Q: How does a nanobody grip a surface where nonpolar side chains lie among charged arginines, spread over helices and strands? That is the problem posed by this site on an antibiotic biosynthesis monooxygenase from Streptomyces.

The target is: MIVLVNVFQVRRSTAEFEREFARAAECMRAQPGFLHHRLLRSLGTGSTYVNVAEWQDEQSLRDALARPEVTERLRPLAAFATGRPTVCRPVLDGSPLEV

The starting nanobody is: EVQLVESGGGLVQPGGSLRLSCAASGRTISTLNMAWYRQAPGKGRELVAGITVGGSTGYADSVKGRFTISRDNAKNTLYLQMNSLRPEDTAVYYCVAVDDPEIEDVRLFVFAENYWGQGTLVTVSS

Structure prediction before any mutation:
């Protein structure tokens, strides 16, 4: 399992960004090897978003991003935000300590 | 700001070759991730080939072994060598710059801000 972490700086219209992101995410959620995602919005100014997406493996993510129908759905996001993607491997997992 | 101007498109027979050029101005391409995209009639734009600041390259499966992306930093120019051309390669080809040097996988370029050229038409027909 790998995690795509993508930090978006939204330049305009957070409502439109969220709507366009939901459309793009629908396409990504349909791809083989997609596991889970969560789009987070910063509490401060509210213009920074972080998408945390879990994929079965790097190949599944690469195969999804190689499909023109996927990239066509992702491209409209560029009108609203600049992303900074990083592909990660989990290295530490923690739950609340019991007292 | 970066400005991108493509050239080298034209009509070619199947099995032929073309070399596309993309002249960049406003910034040096040595600091930019660069790519070629194409748009066939009635289809969306797709990544053809990309090259990172670090020199890593990636290709669409449909062009692997036939196309080669390269850059000449001294001429501030990106190239696409296209060999063994097929009718399916007929498209408008776009030069693209991605202003995030931290991206190390060309498939992730779609998420970053892109600068686009106006395109050059390649027609492959018998």
């Amino acid at each position: 399992m790998i995690v795509l972490v993508n930090v978006f700086q939204v330049r305009r219209s957070t409502a439109e960004f969220e709507r366009e992101f939901a459309r793009a995410a629908e396409c990504m959620r349909a791809q083989p090897g997609f596991l889970h995602h969560r789009l987070l919005r910063s509490l401060g100014t509210g213009s920074t978003y972080v998408n945390v997406a879990e994929w079965q493996d790097e190949q599944s993510l690469r195969d999804a991003l190689a499909r023109p129908e996927v990239t066509e759905r992702l491209r409209p996001l560029a009108a609203f935000a600049t992303g900074r993607p990083t592909v990660c491997r989990p290295v530490l997992d923690g739950s609340p300590l019991e007292v | 700001e970066v400005q991108l101007v493509e050239s080298g498109g034209g009509l070619v027979q199947p099995g032929g070759s073309l070399r596309l050029s993309c002249a960049a101005s406003g910034r040096t391409i040595s600091t930019l991730n660069m790519a070629w995209y194409r748009q066939a009639p009635g289809k969306g734009r797709e990544l053809v080939a990309g090259i990172t600041v670090g020199g890593s390259t990636g290709y669409a499966d449909s062009v692997k072994g036939r196309f080669t992306i390269s850059r000449d930093n001294a001429k501030n120019t990106l190239y696409l060598q296209m060999n063994s051309l097929r009718p399916e390669d007929t498209a408008v080809y776009y030069c693209v710059a991605v202003d995030d040097p931290e991206i190390e996988d060309v498939r992730l370029f779609v998420f970053a801000e892109n600068y686009w050229g106006q395109g050059t038409l390649v027609t492959v027909s018998s």

A: It has to cover the nonpolar patches while leaving charges with water or a partner. Here it works mainly through its CDR3 loop, with a few framework contacts. All structures and binding effects discussed are computed predictions, with no laboratory measurement behind them. Numbering runs sequentially along each chain, without an antibody scheme.

Q: In CDR3, binder I103 rests against target P85. Which direction does binding move with I103V?

A: Downward, the prediction says. Valine still touches P85, while binder L108 gains target L4 and binder V110 loses target T71. The shorter side chain may cover the proline less well.

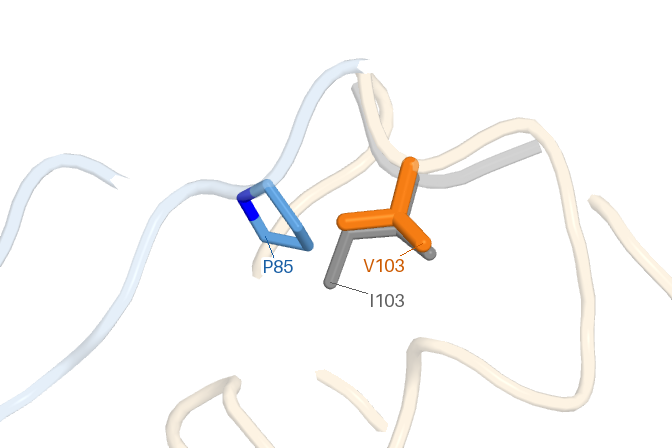
I103V beside target P85, with the old side chain gray, the new one orange and target residues blue. Dashes in these pictures mark polar contacts in a single prediction; the discussion ignores those that don't recur across predictions.

Q: In the same loop, R107 lies against target R62 and L65, and V110 against target T71 and L74. Does R107Q/V110I hurt binding?

A: No, it is predicted to help, and this becomes the running best. Q107 keeps L65, and I110 meets target L74 and R75. Removing a positive charge beside R62 could help, as could added nonpolar bulk at 110, but the trial cannot separate the two.

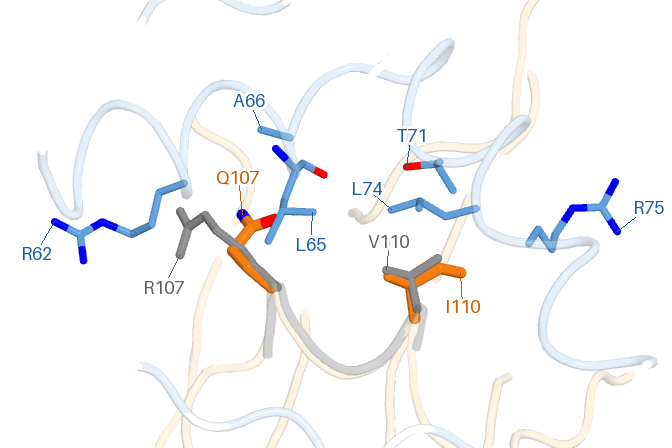
R107Q/V110I with target R62, L65, A66, T71, L74 and R75.

Q: CDR3 residue D105, salt-bridged to target R62 at the start, now only grazes it. Is D105G positive, negative or null for affinity?

A: Strongly negative, by prediction, and no reliable binding pose emerges. Glycine removes a negative charge near the arginine and may also loosen the loop.

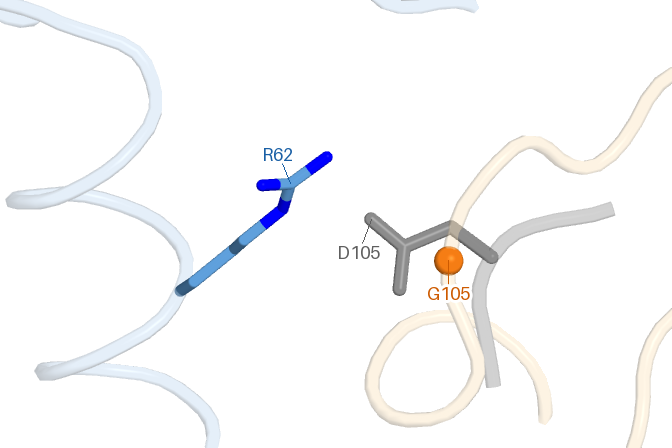
D105G with target R62.

Q: Back at binder I103, which touches target P85: if I introduce I103F, does binding go down?

A: Yes, predicted binding drops. Phenylalanine keeps P85, while binder Q107 gains target R62 and binder I110 gains target T71, so the contacts do not explain the loss. With valine also worse, isoleucine's particular size and shape may matter.

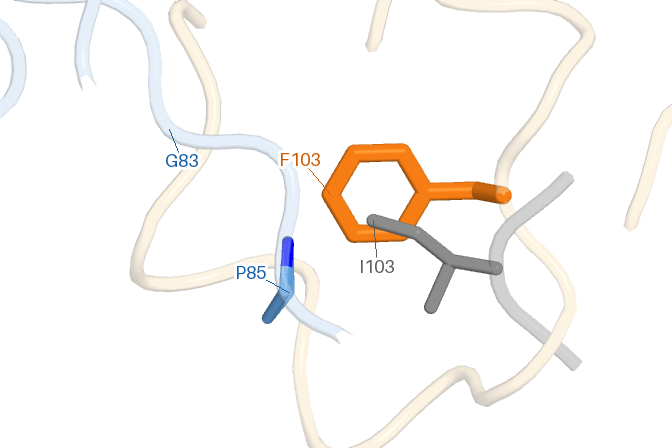
I103F with target G83 and P85.

Q: In CDR3, D100 brushes target G83 and R84, and L108 sits on target P85. Which way does binding move with D100W/L108I?

A: Sharply downward in the prediction, with no dependable pose. Tryptophan may crowd the target strand, or isoleucine's branching near the backbone may disturb the loop. Either or both could be responsible.

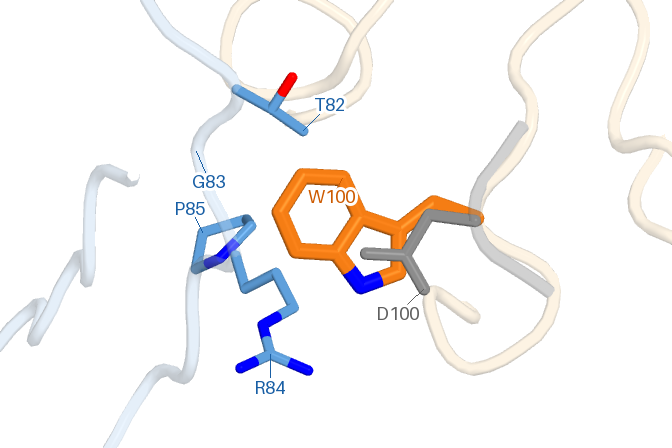
D100W laid onto the earlier design's pose, with target T82, G83, R84 and P85.

Q: Binder Q107 touches target L65. F111, also in CDR3, nestles among target L4, N6, L65, L74 and P85, with a backbone-to-backbone hydrogen bond to target G83. Does Q107W/F111K hurt?

A: Yes, it badly hurts predicted binding, and the nanobody cannot be placed with confidence. Putting lysine's charge in a largely nonpolar pocket is a plausible cost, though this pair alone cannot assign blame.

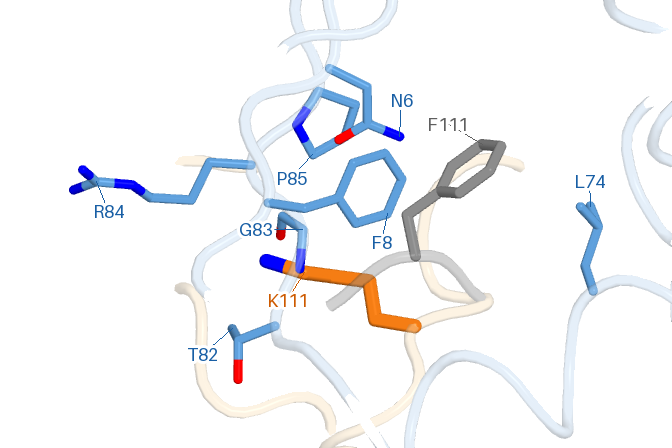
F111K laid onto the earlier design's pose, with target N6, F8, L74, G83 and P85 among the residues drawn.

Q: Further along CDR3, A112 skims target G83, and N114 has no consistent target contact. How would you rate A112L/N114Y for affinity?

A: Very negative, most likely, and the prediction gives no trustworthy pose. Both side chains grow, so the loop may lack room for one or both.

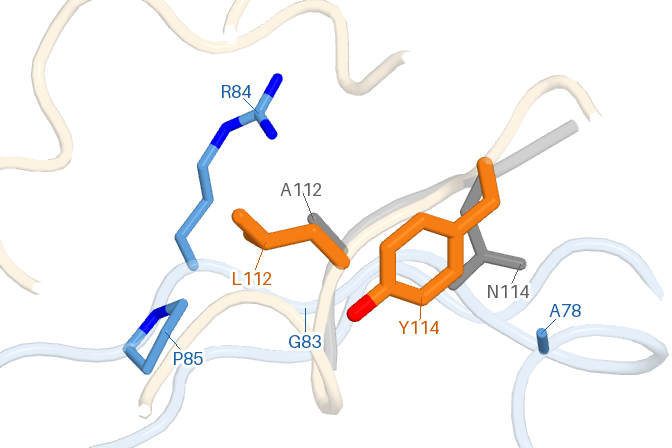
A112L/N114Y with target A78, G83, R84 and P85.

Q: Binder I110 leans on target L74 and R75, while binder N114 has no regular partner. If I introduce I110P/N114T, does binding go down?

A: Yes, it is expected to fall steeply, with no convincing complex. Proline restricts the backbone and removes an amide hydrogen, which could distort the loop, but the threonine may contribute too.

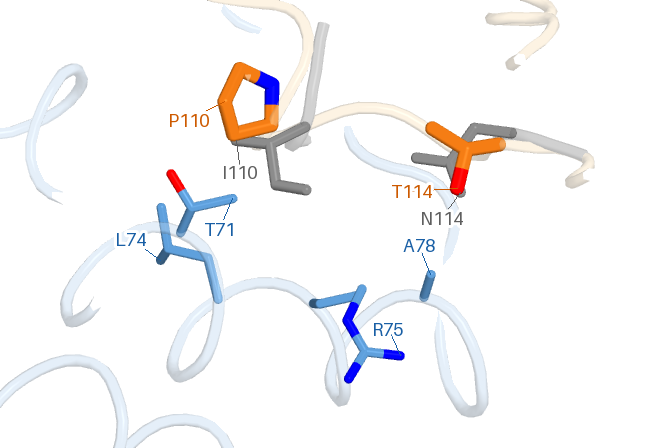
I110P/N114T with target T71, L74, R75 and A78.

Q: Which direction does binding move with I110Q, replacing that same isoleucine against target L74 and R75?

A: Downward, as modelled. Glutamine keeps L74 and hydrogen-bonds to the backbone of target L65, but binder framework R45 stops packing against R75, and binder F111 loses target L4. The new bond apparently does not repay the lost packing.

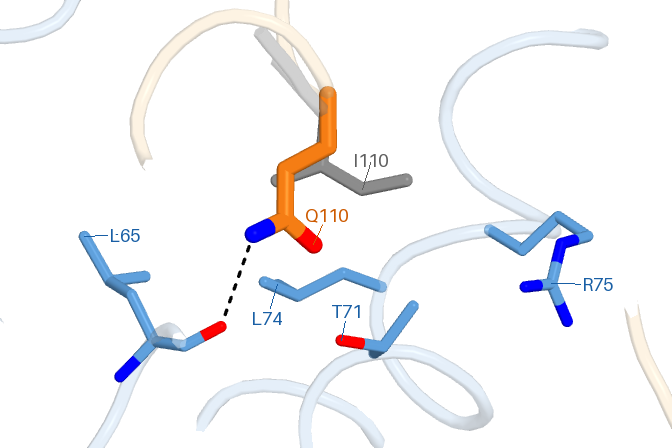
I110Q with target L65, T71, L74 and R75.

Q: Binder A112 makes only glancing contact with target G83. Does A112W hurt binding?

A: Yes, severely, according to the prediction. Tryptophan spreads over target T82, G83, R84 and P85, and binder I110 gains target T71, yet binder I103 loses P85. The ring may displace existing packing, so more contact need not mean a better fit.

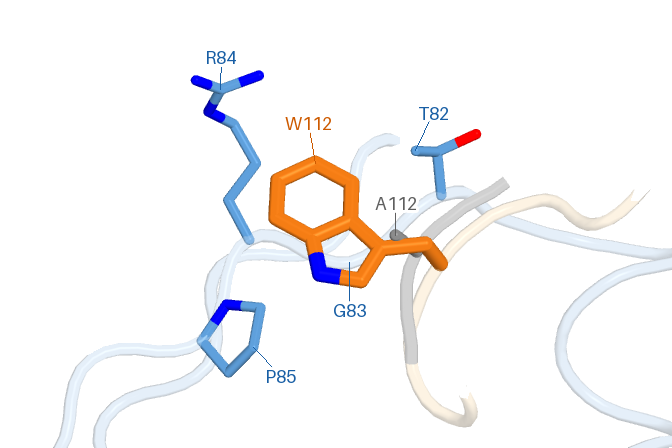
A112W with target T82, G83, R84 and P85.

Q: Binder F111 occupies the pocket of target L4, N6, L65, L74 and P85. Is F111S positive, negative or null?

A: Heavily negative for predicted affinity, leaving no reliable pose. Serine could still make the backbone hydrogen bond but cannot fill the pocket. A need for nonpolar bulk would also fit the earlier variant carrying lysine here.

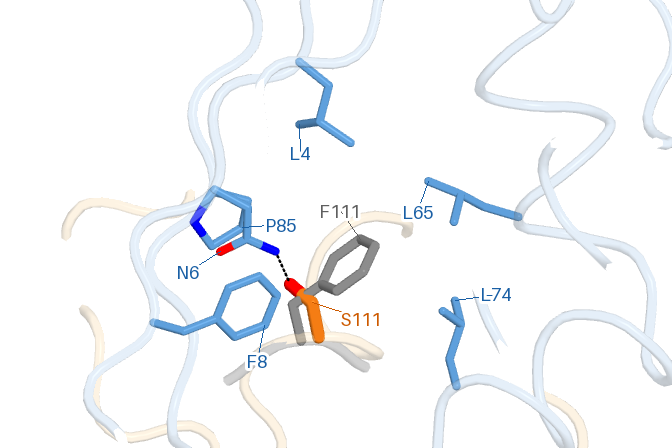
F111S with target L4, N6, F8, L65, L74 and P85.

Q: If I introduce I110W, where the binder's isoleucine meets target L74 and R75, does binding go down?

A: Yes, computed binding drops a long way, and the binder's placement is uncertain. Tryptophan is probably too large for this spot against the helix.

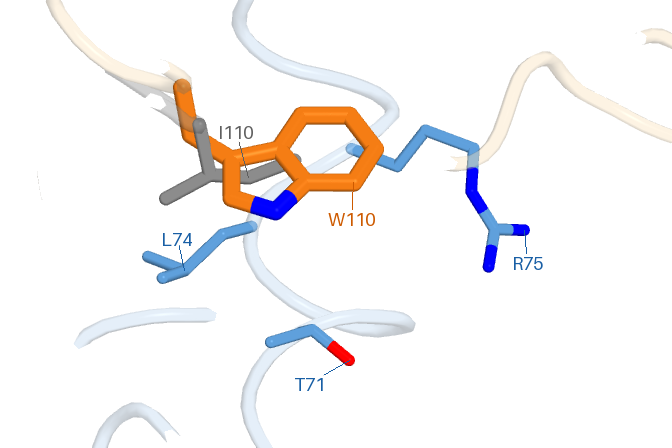
I110W with target T71, L74 and R75.

Q: Binder D100 hardly reaches target G83 and R84. Where does binding move with D100E?

A: Nowhere; the prediction stays about flat, so D100 remains. The longer glutamate lies against R84 and forms a salt bridge with it. The cost of shedding water and fixing a flexible side chain may cancel that attraction.

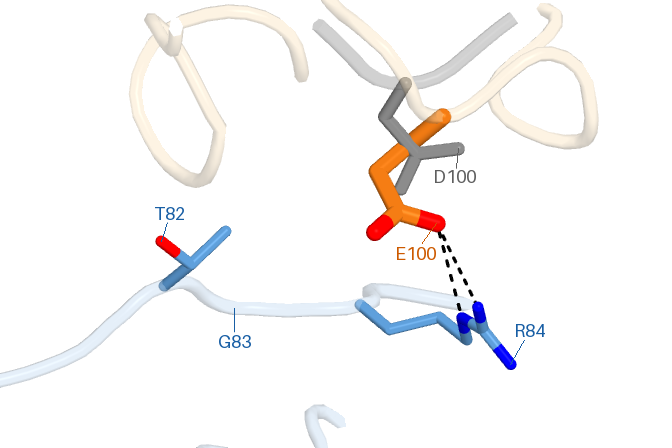
D100E with target T82, G83 and R84.

Q: E113 in CDR3 has only faint contact with target R11 and T82. Does E113D hurt binding?

A: No, it helps in the prediction and joins R107Q/V110I in the running best. Aspartate forms a salt bridge with R11 and both touches and hydrogen-bonds to T82. Binder R45 also gains a backbone hydrogen bond with target T71. The shorter side chain seems to hold the same charge where both partners can reach it.

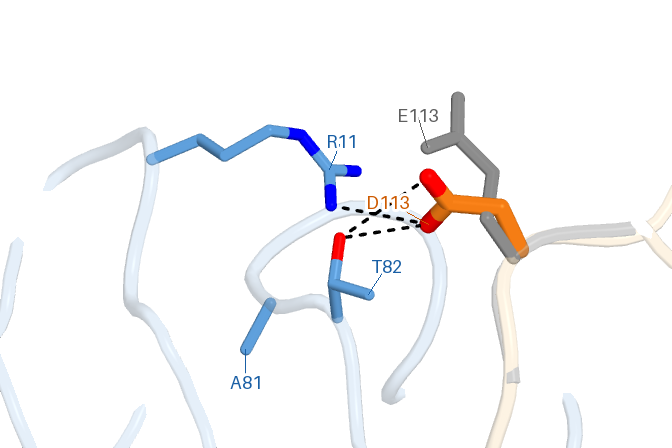
E113D with target R11, A81 and T82.

Q: Binder N114 now just grazes target A78. How does N114V rate for affinity?

A: Strongly negative, as computed. Valine finds no lasting target contact. In the binder framework, Y37 loses target T71, and R45 trades backbone hydrogen bonds with target T71 and E72 for one with R75, while binder I110 gains T71. Asparagine may support the loop's shape, which would fit the poor results of the pairs containing tyrosine or threonine here.

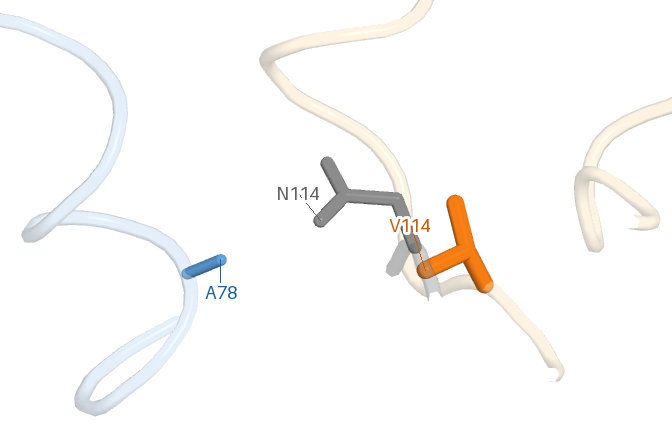
N114V with target A78.

Q: Binder Q107 currently contacts target R62 and L65. If I introduce Q107W alone, does binding go down?

A: No, predicted binding goes up, and the substitution enters the running best. Tryptophan keeps both contacts and extends to target A66. Its broad, uncharged ring probably suits both the nonpolar helix surface and the arginine. This points to F111K as the problem in the earlier pair, although that design lacks E113D.

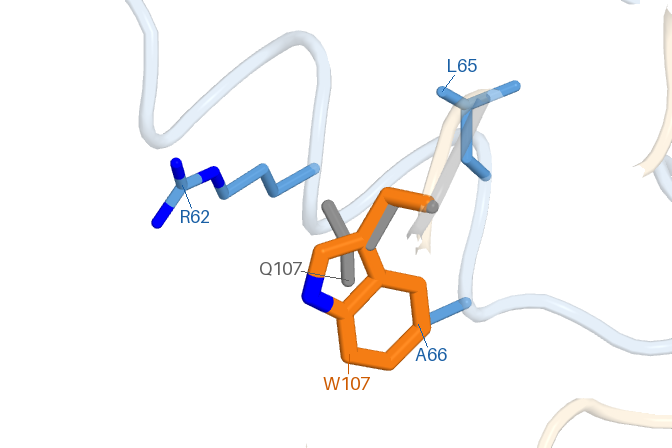
Q107W with target R62, L65 and A66.

Q: With D113 and W107 in place, binder I110 still rests on target L74 and R75. Which direction does binding move with I110W now?

A: Far downward again in the prediction. Tryptophan touches target T71 and R75 but loses L74. Binder Y37 and W116 lose T71 and R75 respectively, and binder D105 comes near the like charge of target E58. The bulky ring appears to shift the surrounding interface.

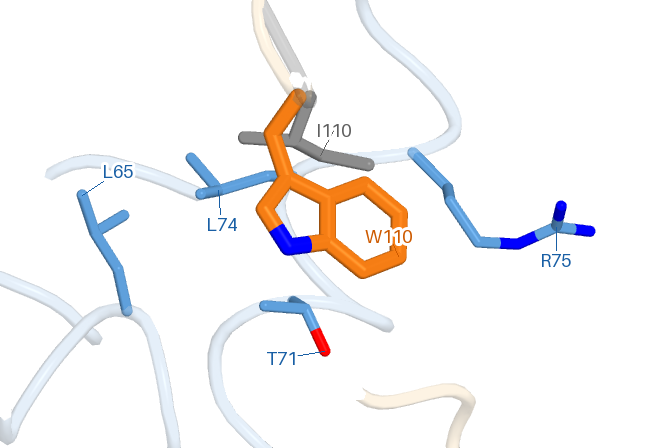
I110W with target L65, T71, L74 and R75.

Q: Which design is best overall?

A: The one carrying R107W/V110I/E113D relative to the start. It is predicted to bind far better than the starting nanobody, and its interface is modelled with confidence.

Its sequence is: EVQLVESGGGLVQPGGSLRLSCAASGRTISTLNMAWYRQAPGKGRELVAGITVGGSTGYADSVKGRFTISRDNAKNTLYLQMNSLRPEDTAVYYCVAVDDPEIEDVWLFIFADNYWGQGTLVTVSS

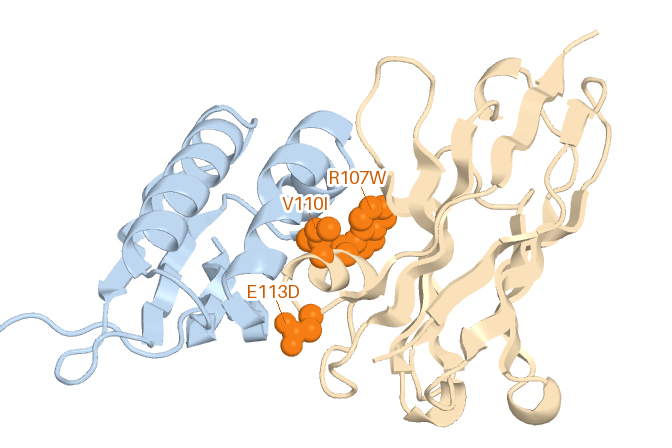
The whole final complex, with the target pale blue, the binder pale orange and side chains that differ from the start as orange spheres.

Q: What does this target want from a binder?

A: The predictions favor a nonpolar CDR3 core. Binder F111 fills the pocket around target L4, L65 and L74 and pairs its backbone with target G83. Binder I103 and L108 cover target P85, a medium-sized aliphatic side chain at 110 meets target L74 and R75, and a broad aromatic at 107 lies over target R62, L65 and A66.

Around that core they favor well-placed acids, with binder D105 at target R62 and binder D113 at target R11 and T82. Framework residues Y37, R45, E46 and W116 brace the target's helical stretch from P68 to R75.

They disfavor small or charged replacements at binder position 111, glutamine or tryptophan at 110, valine or phenylalanine at 103, glycine at 105 and bulk at 112. They also favor keeping N114, however little of the target it touches.